Changing an antibody Fv against a Bacillus glycosyl transferase

The target was a family 2 glycosyl transferase from Bacillus, possibly a single domain of it: MDIKKTITSLENLSQESLAFGEKFILIVEHKQINFEFFLNLKSTSDALLVLGSGAIDPKKHSLPVFHRHSWADEIACSSIFYNDPTLYLGNINIGWGQGDEEHFYLETISNIVIKIADILKIKPEKTTFYGSSAGGYTSLFLSGLFKGSTALVNNPQTIVYNYYQSHVLKMFEVSYKKKGLEDFPQHLRYRMNIPELYKKINYIPNIIYYQI

The starting Fv, numbered sequentially along each chain, was: VH: DVQLQESGPSLVKPSQTLSLTCSVTGDSVTRGFWSWIRKFPGNRLEYMGYVFLRGIIFYNPSLKSRISITRDTSKNQYYLDLNSVTTEDTATYYCANLDRGYWGQGTLVTVSA VL: DIVLTQSPATLSVTPGNSVSLSCRASQSVGNNLHWYQQKSHESPRLLIKAVSTLESGIPSRFSGSGSGTDFTLSINSVETEDFGMYFCQQHNFPRITFGGGTKLEIK

A model of the two together, with the target as the first chain:
């Protein structure tokens, strides 16, 4: 089934970029990087669920990846699923939204989501970021940046560089051209560390851990 | 003490809308997962949908075109509307908070001409 | 969709004997598997959450075990008050499913 694609830039993202009542892919260009989203927007709802992805299986998945996008028919409010463009930078299965040293992709994803929420007139207090594992990490990060919102997370990473070192070292090489944390700038560690982010912004969002 | 109580009609005609209310005392409908579950003749349980947090709603895909769940936080109530019912919708309807193991008493709704 | 298959459909037992009830998931549900008892004319009652955690007030003769796709509810020395329906239920967010139930009845 062919799905509609809408292409814009962060500057030109507007109400005209959005459709209601149908699923579509939104591609937002910023600094020559395409940020890809799967959207299912409901004009009758004032709530927003924003969903992140965990590790991909490159043998089963082609980019972009929107984990749990099949839930769209189960979700009765507006929903946004985001891809991690870091996955295009190299042969990695988890990117944590890192991008590169000059362009932190998770920050751009935040800016796009906030702008979409503003266009939809959805308050931060009605916005929930959901994910597990790496998607839990990005949800904790994005909810910190969208003050008033909630993170709903299942077994999230909270400090990226404490994860399995094979994945962590590959991310450092792909995103930062670094061997690891030891040669990484201290002032940028907040990009990989939720406690450091929340201290830096002097704010902790409402966080709900969902696990049985 | 958390208590859930279903209310609404016990008889609904085919093609009409079945409407039920769950009244909650002892906890807030803004916390946790507030569900509608039904039990058919023959003891099969079916999840219908739930609302949680600040208005996030999930529906069973088999019901998505017919179901609506809404909430009134000022009354601490949540609601089920099931459109276009048939005799196959005859069941005992429960409201429940499955995370905490709280269930209402259930209300039998018969769909009959 | 995640399907929970309970077996047997009916289990006849003499009070004092022990039984095991099976629940099999069509795909892994992790530890998000719960057990309910429902007696005639009553609402379901949560017995065990998260595979093996006994709810407050539930007799110690009940226990749960298993992982992934295969789960068991065990009742040591069945008492007459234990007869009724038993359901497994999974909530691997956001999806909720119930098993078809096992009827525990007097032999």
């Amino acid at each position: 089934m062919d799905i509609k694609k809408t292409i814009t830039s962060l500057e030109n993202l507007s109400q005209e970029s959005l459709a209601f009542g149908e699923k579509f892919i939104l591609i937002v260009e910023h600094k020559q990087i395409n940020f890809e989203f799967f959207l299912n927007l409901k004009s009758t709802s004032d709530a927003l669920l924003v969903l992140g992805s965990g590790a991909i299986d490159p043998k089963k998945h082609s980019l972009p990846v929107f984990h749990r996008h099949s839930w769209a028919d189960e979700i009765a409010c507006s929903s946004i699923f985001y891809n991690d463009p870091t996955l295009y930078l190299g042969n990695i299965n988890i990117g944590w939204g890192q991008g590169d040293e000059e362009h932190f992709y998770l920050e751009t994803i935040s800016n796009i989501v906030i702008k979409i929420a503003d266009i939809l007139k959805i308050k931060p207090e009605k916005t929930t970021f959901y994910g597990s594992s790496a998607g839990g990490y990005t949800s904790l990060f994005l909810s910190g940046l969208f003050k008033g919102s909630t993170a709903l997370v299942n077994n999230p990473q909270t400090i990226v560089y404490n994860y399995y070192q094979s994945h962590v070292l590959k991310m450092f090489e792909v995103s930062y051209k670094k061997k690891g944390l030891e040669d990484f700038p201290q002032h940028l560690r907040y990009r990989m560390n939720i406690p450091e982010l929340y201290k830096k912004i002097n704010y902790i969002p409402n966080i709900i851990y969902y696990q049985i | 003490d958390v208590q859930l109580q279903e209310s609404g009609p016990s008889l609904v005609k085919p093609s009409q809308t079945l409407s039920l209310t769950c009244s909650v005392t002892g906890d807030s409908v803004t916390r946790g997962f507030w569900s509608w579950i039904r039990k058919f003749p023959g003891n099969r349980l079916e999840y219908m949908g739930y609302v949680f947090l600040r208005g996030i709603i999930f529906y069973n895909p088999s019901l998505k075109s017919r179901i609506s769940i809404t909430r009134d936080t000022s009354k601490n109530q949540y609601y089920l509307d099931l459109n276009s019912v048939t005799t196959e919708d005859t069941a005992t309807y429960y409201c429940a908070n499955l995370d905490r193991g709280y269930w209402g008493q259930g209300t039998l709704v018969t769909v009959s001409a | 969709d995640i399907v929970l298959t309970q077996s047997p459909a009916t289990l006849s037992v003499t009070p004092g004997n022990s039984v095991s009830l099976s629940c099999r998931a069509s795909q892994s549900v992790g530890n998000n598997l719960h057990w309910y008892q429902q007696k005639s004319h009553e609402s379901p009652r949560l017995l065990i959450k998260a595979v093996s955690t006994l709810e407050s007030g539930i007799p110690s003769r009940f226990s749960g075990s298993g992982s992934g796709t295969d789960f068991t509810l065990s009742i040591n020395s069945v008492e007459t008050e234990d007869f009724g329906m038993y359901f497994c239920q999974q909530h691997n967010f956001p999806r909720i499913t119930f098993g078809g139930g096992t009827k525990l009845e007097i032999k």

All structures and binding effects described here were inferred by computation, and none was observed experimentally.

The first mutant, heavy p.Arg54Phe, ranked better than the start. In CDR-H2, the arginine had only grazed the target around Glu125 and Lys126. The phenylalanine lay against both residues and hydrogen-bonded to Lys126 through its backbone, although light His91 lost a backbone hydrogen bond to target Tyr210. A ring probably suited the aliphatic stems of these side chains better than a positive charge beside a lysine did. This mutant became the running best.

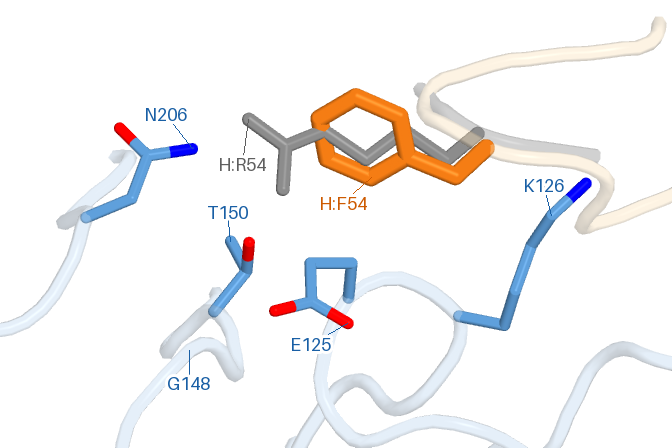
Heavy p.Arg54Phe near target Glu125 and Lys126, with the old side chain gray, the new one orange and target residues blue. Each close-up shows one of several predicted models, with close polar atoms joined by dashes; the text goes by what most predictions agree on, which may be fewer bonds.

Light p.Asn92Tyr reduced predicted binding. The CDR-L3 asparagine had sat at the fringe of target Asn154, whereas the tyrosine hydrogen-bonded to it and reached target Ile212. Heavy Phe58, however, lost contact with target Trp71, which may have outweighed those gains.

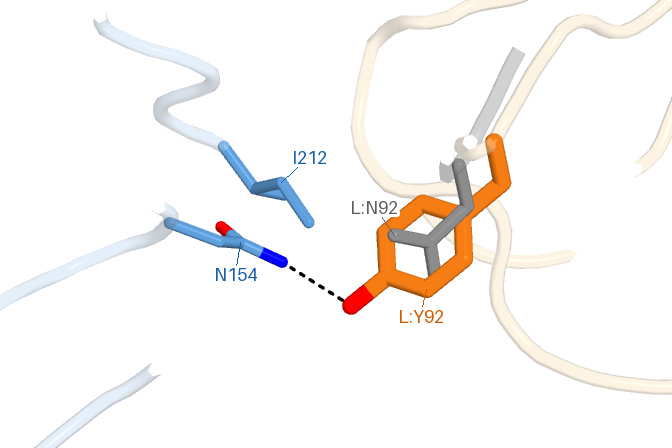
Light p.Asn92Tyr with target Asn154 and Ile212.

With light p.Phe93Ile, the design ranked far worse. This CDR-L3 ring had nestled among target Trp71, Tyr130 and Leu152, and the mutant could not be placed reliably. A shorter, branched side chain presumably could not span that largely aromatic patch.

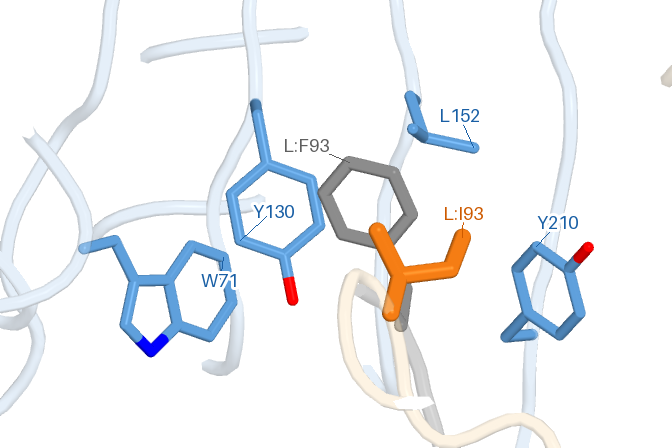
Light p.Phe93Ile with target Trp71, Tyr130, Leu152 and Tyr210.

Heavy p.Gly55Asn sharply reduced predicted binding. The CDR-H2 glycine had only skimmed target Ala47 and Cys77, so lost contacts hardly explained why the mutant's binding mode was uncertain. The loop may have needed glycine's backbone freedom, or lacked room for a side chain.

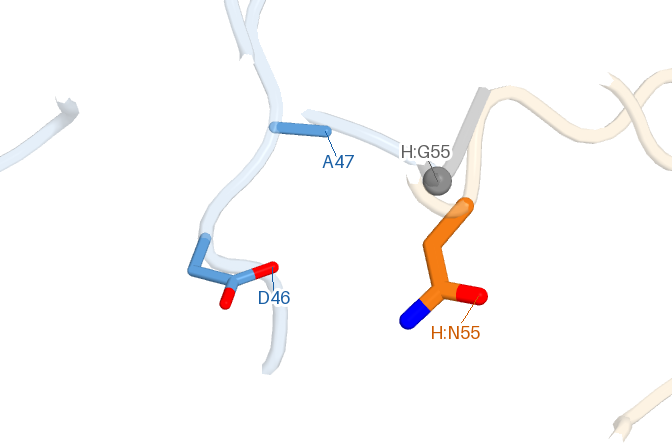
Heavy p.Gly55Asn beside target Asp46 and Ala47.

The heavy p.Tyr59Trp mutant ranked worse. The CDR-H2 tyrosine had formed a main-chain hydrogen bond with target Glu74 and rested against Ala76. No dependable model emerged with tryptophan, whose bulk perhaps disturbed this close backbone pairing.

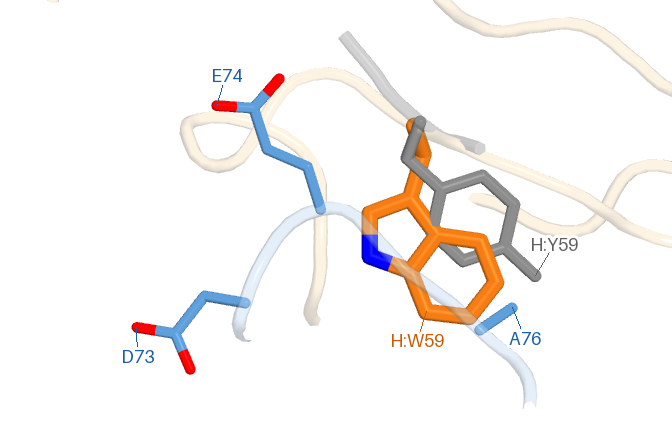
Heavy p.Tyr59Trp with target Asp73, Glu74 and Ala76.

Combining heavy p.Phe52Ile with heavy p.Leu98Phe greatly reduced predicted binding. Heavy Phe52 in CDR-H2 had leaned on target Leu152, while heavy Leu98 in CDR-H3 had no persistent target contact. The complex could not be modelled with confidence, and this mutant alone could not separate the two changes.

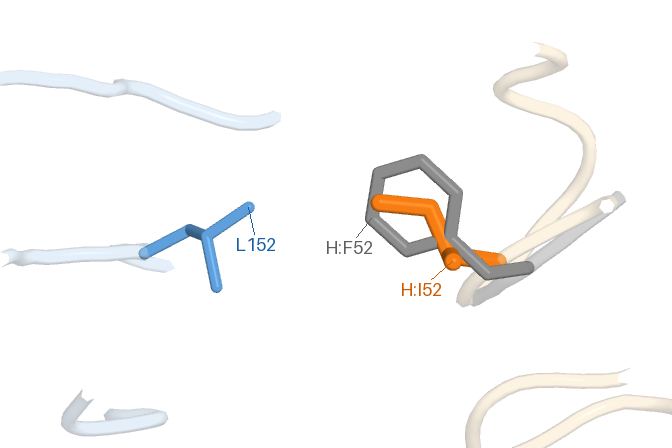
Heavy p.Phe52Ile with target Leu152.

Heavy p.Ile57Thr and heavy p.Phe58Trp, made together in CDR-H2, improved predicted binding. Threonine kept the isoleucine's main-chain hydrogen bond and packing with target Ala76. The phenylalanine had touched target Leu49, Trp71, Glu74 and Ile75, but tryptophan concentrated on Glu74, adding a hydrogen bond of the kind its indole NH can donate.

The Fv also shifted on the target. Heavy Phe33 gained target Leu152 and Tyr210, heavy Phe52 gained Ile208, and heavy Arg71 moved away from the like charge of target Lys126. Heavy Ile56 lost target Leu49, and light Phe93 lost Trp71. The new hydrogen bond and the reseating were plausible contributors, but neither change was isolated. Both were carried forward.

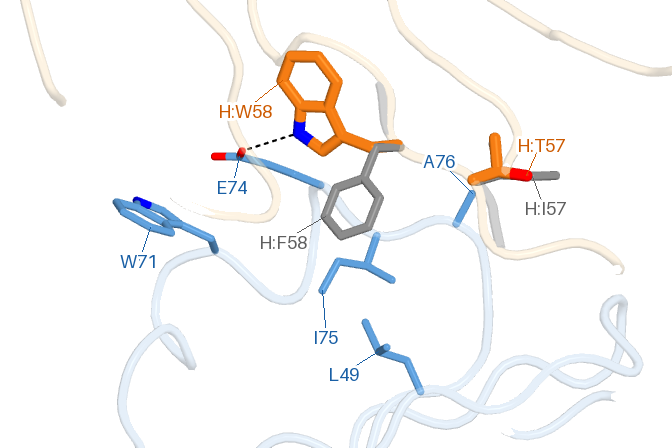
Heavy p.Ile57Thr and p.Phe58Trp with target Leu49, Trp71, Glu74, Ile75 and Ala76.

On its own, heavy p.Leu98Phe ranked better than this new running best. The leucine had by now come into contact with target Ile212, and phenylalanine held that contact while extending to Tyr210, although light His91 let go of Ile212. The larger ring apparently bridged the two hydrophobic side chains, and it was retained.

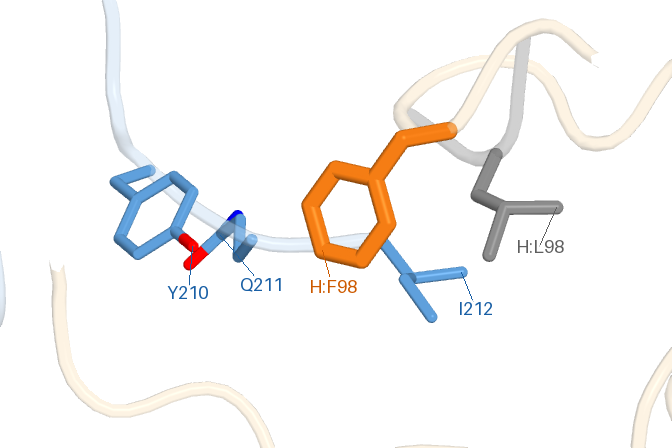
Heavy p.Leu98Phe with target Tyr210, Gln211 and Ile212.

Predicted binding was reduced by heavy p.Phe52Ile alone. The ring had covered target Leu152 and Ile208, whereas isoleucine only brushed Leu152, and a new contact between heavy Leu53 and target Thr128 did not compensate. Reach seemed to matter as well as hydrophobicity. This change was therefore the likelier cause of the earlier setback with heavy p.Leu98Phe, though the background had since changed.

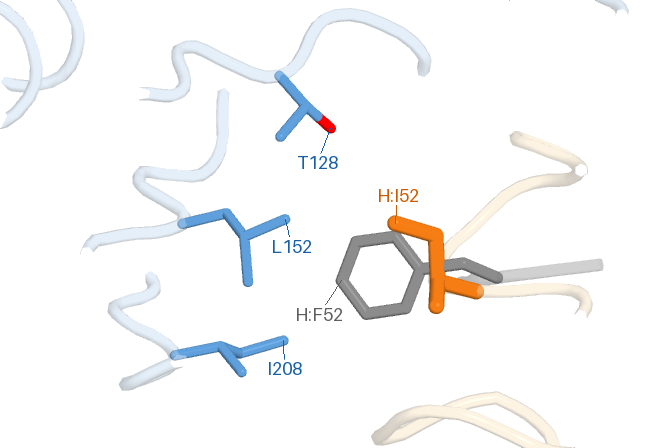
Heavy p.Phe52Ile with target Thr128, Leu152 and Ile208.

The mutant carrying heavy p.Thr57Leu and heavy p.Phe98Val ranked worse. Leucine preserved the interactions with target Ala76, but valine held neither Tyr210 nor Ile212. Heavy Phe33 and Asp99 picked up target Ile212, and heavy Phe54 made a backbone bond to Lys126, while heavy Phe33 lost Leu152 and light Phe93 lost Leu51. Removing the CDR-H3 ring was the more plausible cost, though it was not tested separately.

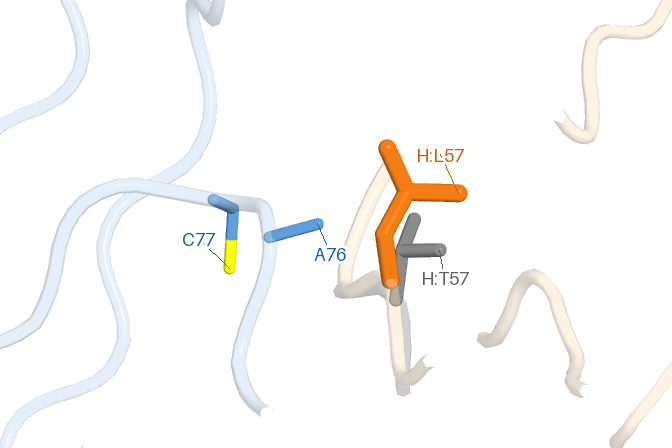
Heavy p.Thr57Leu with target Ala76 and Cys77.

Heavy p.Thr57Val left predicted binding essentially unchanged. Valine, close to threonine in shape, kept the main-chain bond and packing with target Ala76, suggesting that the hydroxyl mattered little. Elsewhere, light His91 regained its backbone bond to target Tyr210, heavy Phe33 lost Leu152, and light His34 and Lys49 lost Ile212. The running best kept its threonine.

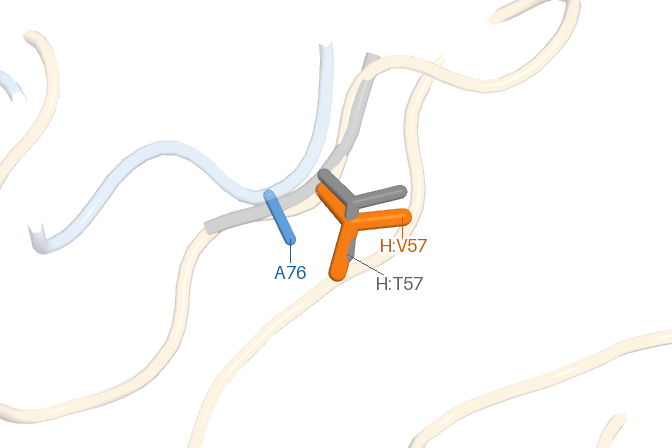
Heavy p.Thr57Val with target Ala76.

Light p.His91Gln ranked about level with the running best. Like the CDR-L3 histidine, glutamine lay against target Tyr210, and it also reached Ile212, while heavy Phe33 slipped off Leu152. Either polar side chain seemed adequate, and the change was not adopted.

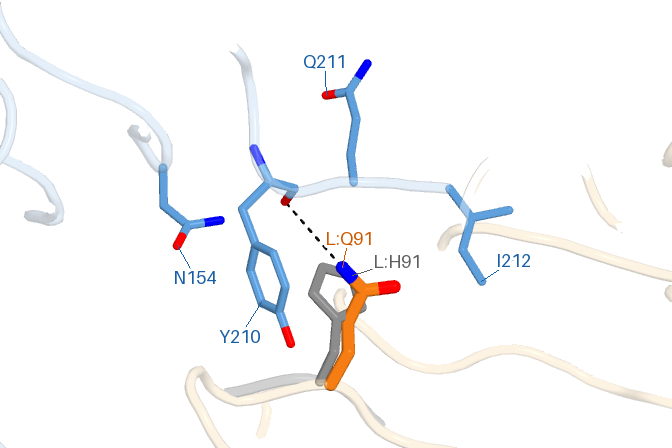
Light p.His91Gln with target Asn154, Tyr210, Gln211 and Ile212.

Made again on the current running best, light p.Asn92Tyr improved predicted binding. The asparagine now hydrogen-bonded to target Arg68 and touched Trp71, instead of lying near Asn154. Tyrosine kept both interactions and added packing against Arg68, a favorable partner for an aromatic ring. The intervening shift of the Fv had probably reversed this change's effect by giving it different neighbors. It joined the running best.

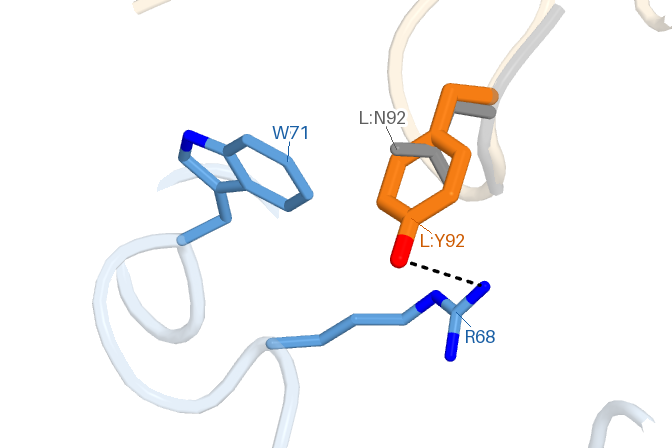
Light p.Asn92Tyr with target Arg68 and Trp71.

Heavy p.Trp58Ile ranked far worse. The tryptophan had both covered target Glu74 and hydrogen-bonded to it, and with isoleucine the Fv found no convincing placement. Since phenylalanine had served here earlier, losing the broad aromatic face probably mattered in addition to losing the hydrogen bond.

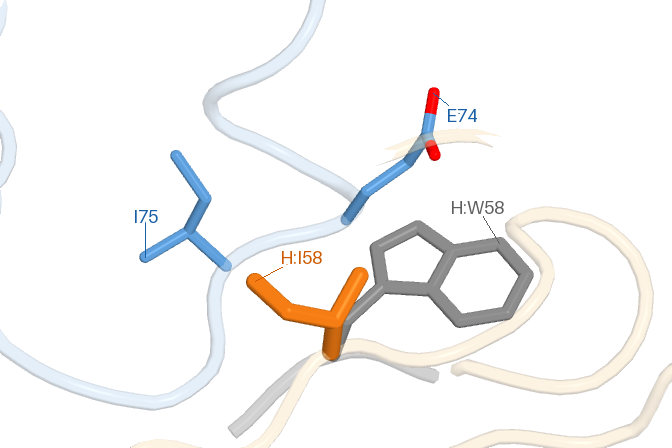
Heavy p.Trp58Ile with target Glu74 and Ile75.

Predicted binding fell steeply with light p.Asn32Arg. The CDR-L1 asparagine had hydrogen-bonded to target Asn154, and the mutant's arrangement on the target was unresolved. A long, charged side chain may not have fitted where a compact amide did.

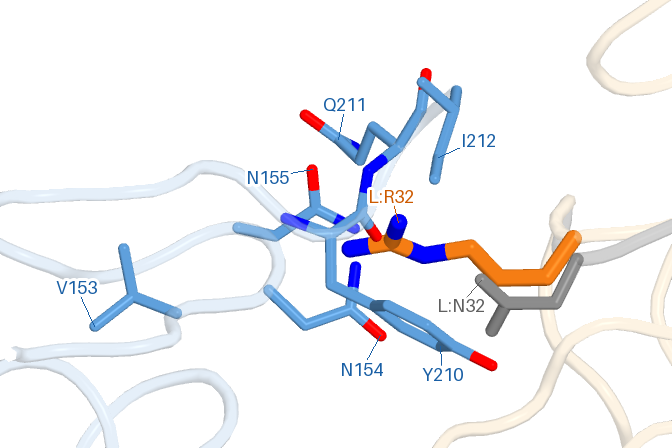
Light p.Asn32Arg, laid onto the earlier design's pose, with target Asn154, Asn155, Tyr210 and Ile212.

Together, heavy p.Gly32Pro and heavy p.Phe52Ile ranked worse. In CDR-H1, proline reached target Ile208 where glycine had made no lasting contact, but isoleucine again gave up Ile208 and scarcely met Leu152. Light Leu46 and His91 gained contacts with target Ile212, while light Phe93 traded Leu152 and Tyr210 for Arg68. The proline evidently did not make up for the missing ring, though its own effect remained unknown.

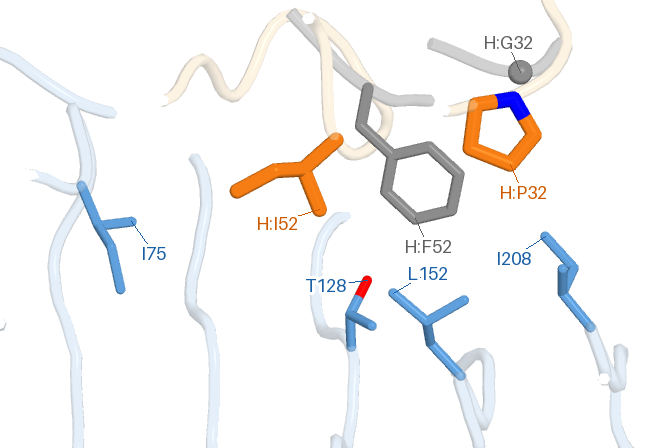
Heavy p.Gly32Pro and p.Phe52Ile with target Thr128, Leu152 and Ile208.

Heavy p.Ile56Glu with heavy p.Thr57Leu reduced predicted binding. The CDR-H2 isoleucine had fitted against target Leu49, Cys77 and Thr128, whereas glutamate made only glancing contact with Ala76 and Cys77. Leucine kept the main-chain bond to target Ala76 but not the packing. A carboxylate in this mostly nonpolar site was the likely cost, although leucine, present only in mutants that ranked worse, could have contributed.

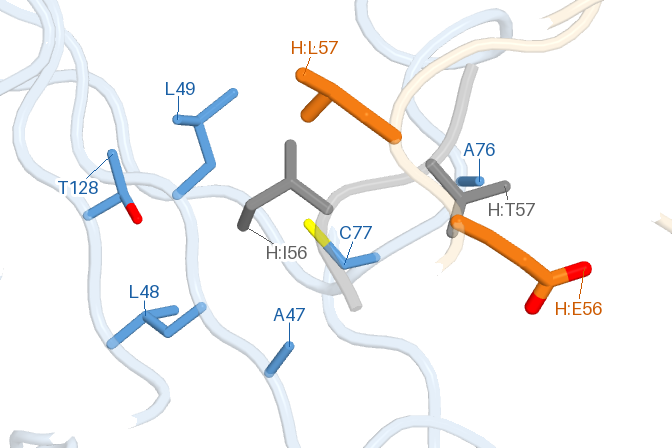
Heavy p.Ile56Glu and p.Thr57Leu with target Ala47, Leu49, Ala76, Cys77 and Thr128.

The best design overall carried heavy p.Arg54Phe, p.Ile57Thr, p.Phe58Trp and p.Leu98Phe, together with light p.Asn92Tyr. It ranked far better than the start, and its interface was predicted with confidence.

Its sequence was: VH: DVQLQESGPSLVKPSQTLSLTCSVTGDSVTRGFWSWIRKFPGNRLEYMGYVFLFGITWYNPSLKSRISITRDTSKNQYYLDLNSVTTEDTATYYCANFDRGYWGQGTLVTVSA VL: DIVLTQSPATLSVTPGNSVSLSCRASQSVGNNLHWYQQKSHESPRLLIKAVSTLESGIPSRFSGSGSGTDFTLSINSVETEDFGMYFCQQHYFPRITFGGGTKLEIK

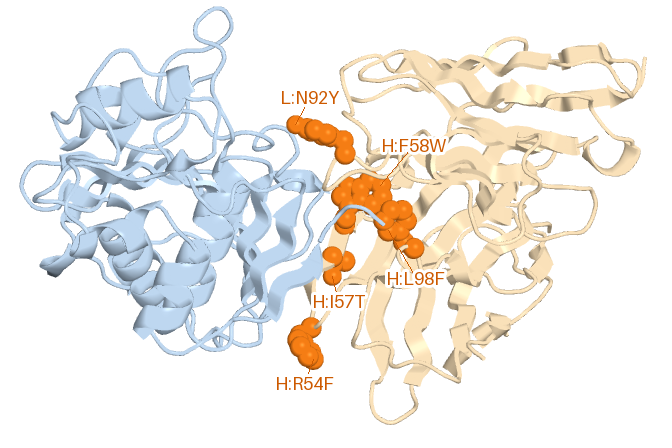
The whole final complex, with the target pale blue, the binder pale orange and side chains that differ from the start as orange spheres.

For this target, the predictions favored aromatic side chains over a broad, largely hydrophobic surface. Heavy Phe52 covered target Leu152 and Ile208, heavy Phe98 bridged Tyr210 and Ile212, and light Phe93 met Leu49, Tyr130, Leu152 and Tyr210. Rings also suited charged target residues, with heavy Phe54 on Lys126, heavy Trp58 on Glu74 and, once the Fv had shifted, light Tyr92 on Arg68 and Trp71. The modelled polar anchors were main-chain bonds from heavy Thr57 and Tyr59 to target Ala76 and Glu74, a salt bridge from light Arg95 to Glu74, and a hydrogen bond from light Asn32 to Asn154. Heavy position 57 accepted threonine or valine, and light position 91 histidine or glutamine.

The predictions argued against smaller aliphatic residues at heavy positions 52, 58 and 98 or light position 93. They also favored keeping heavy Gly55, heavy Tyr59 and light Asn32 over the bulkier replacements tried and, more tentatively, keeping charge out of the nonpolar site occupied by heavy Ile56.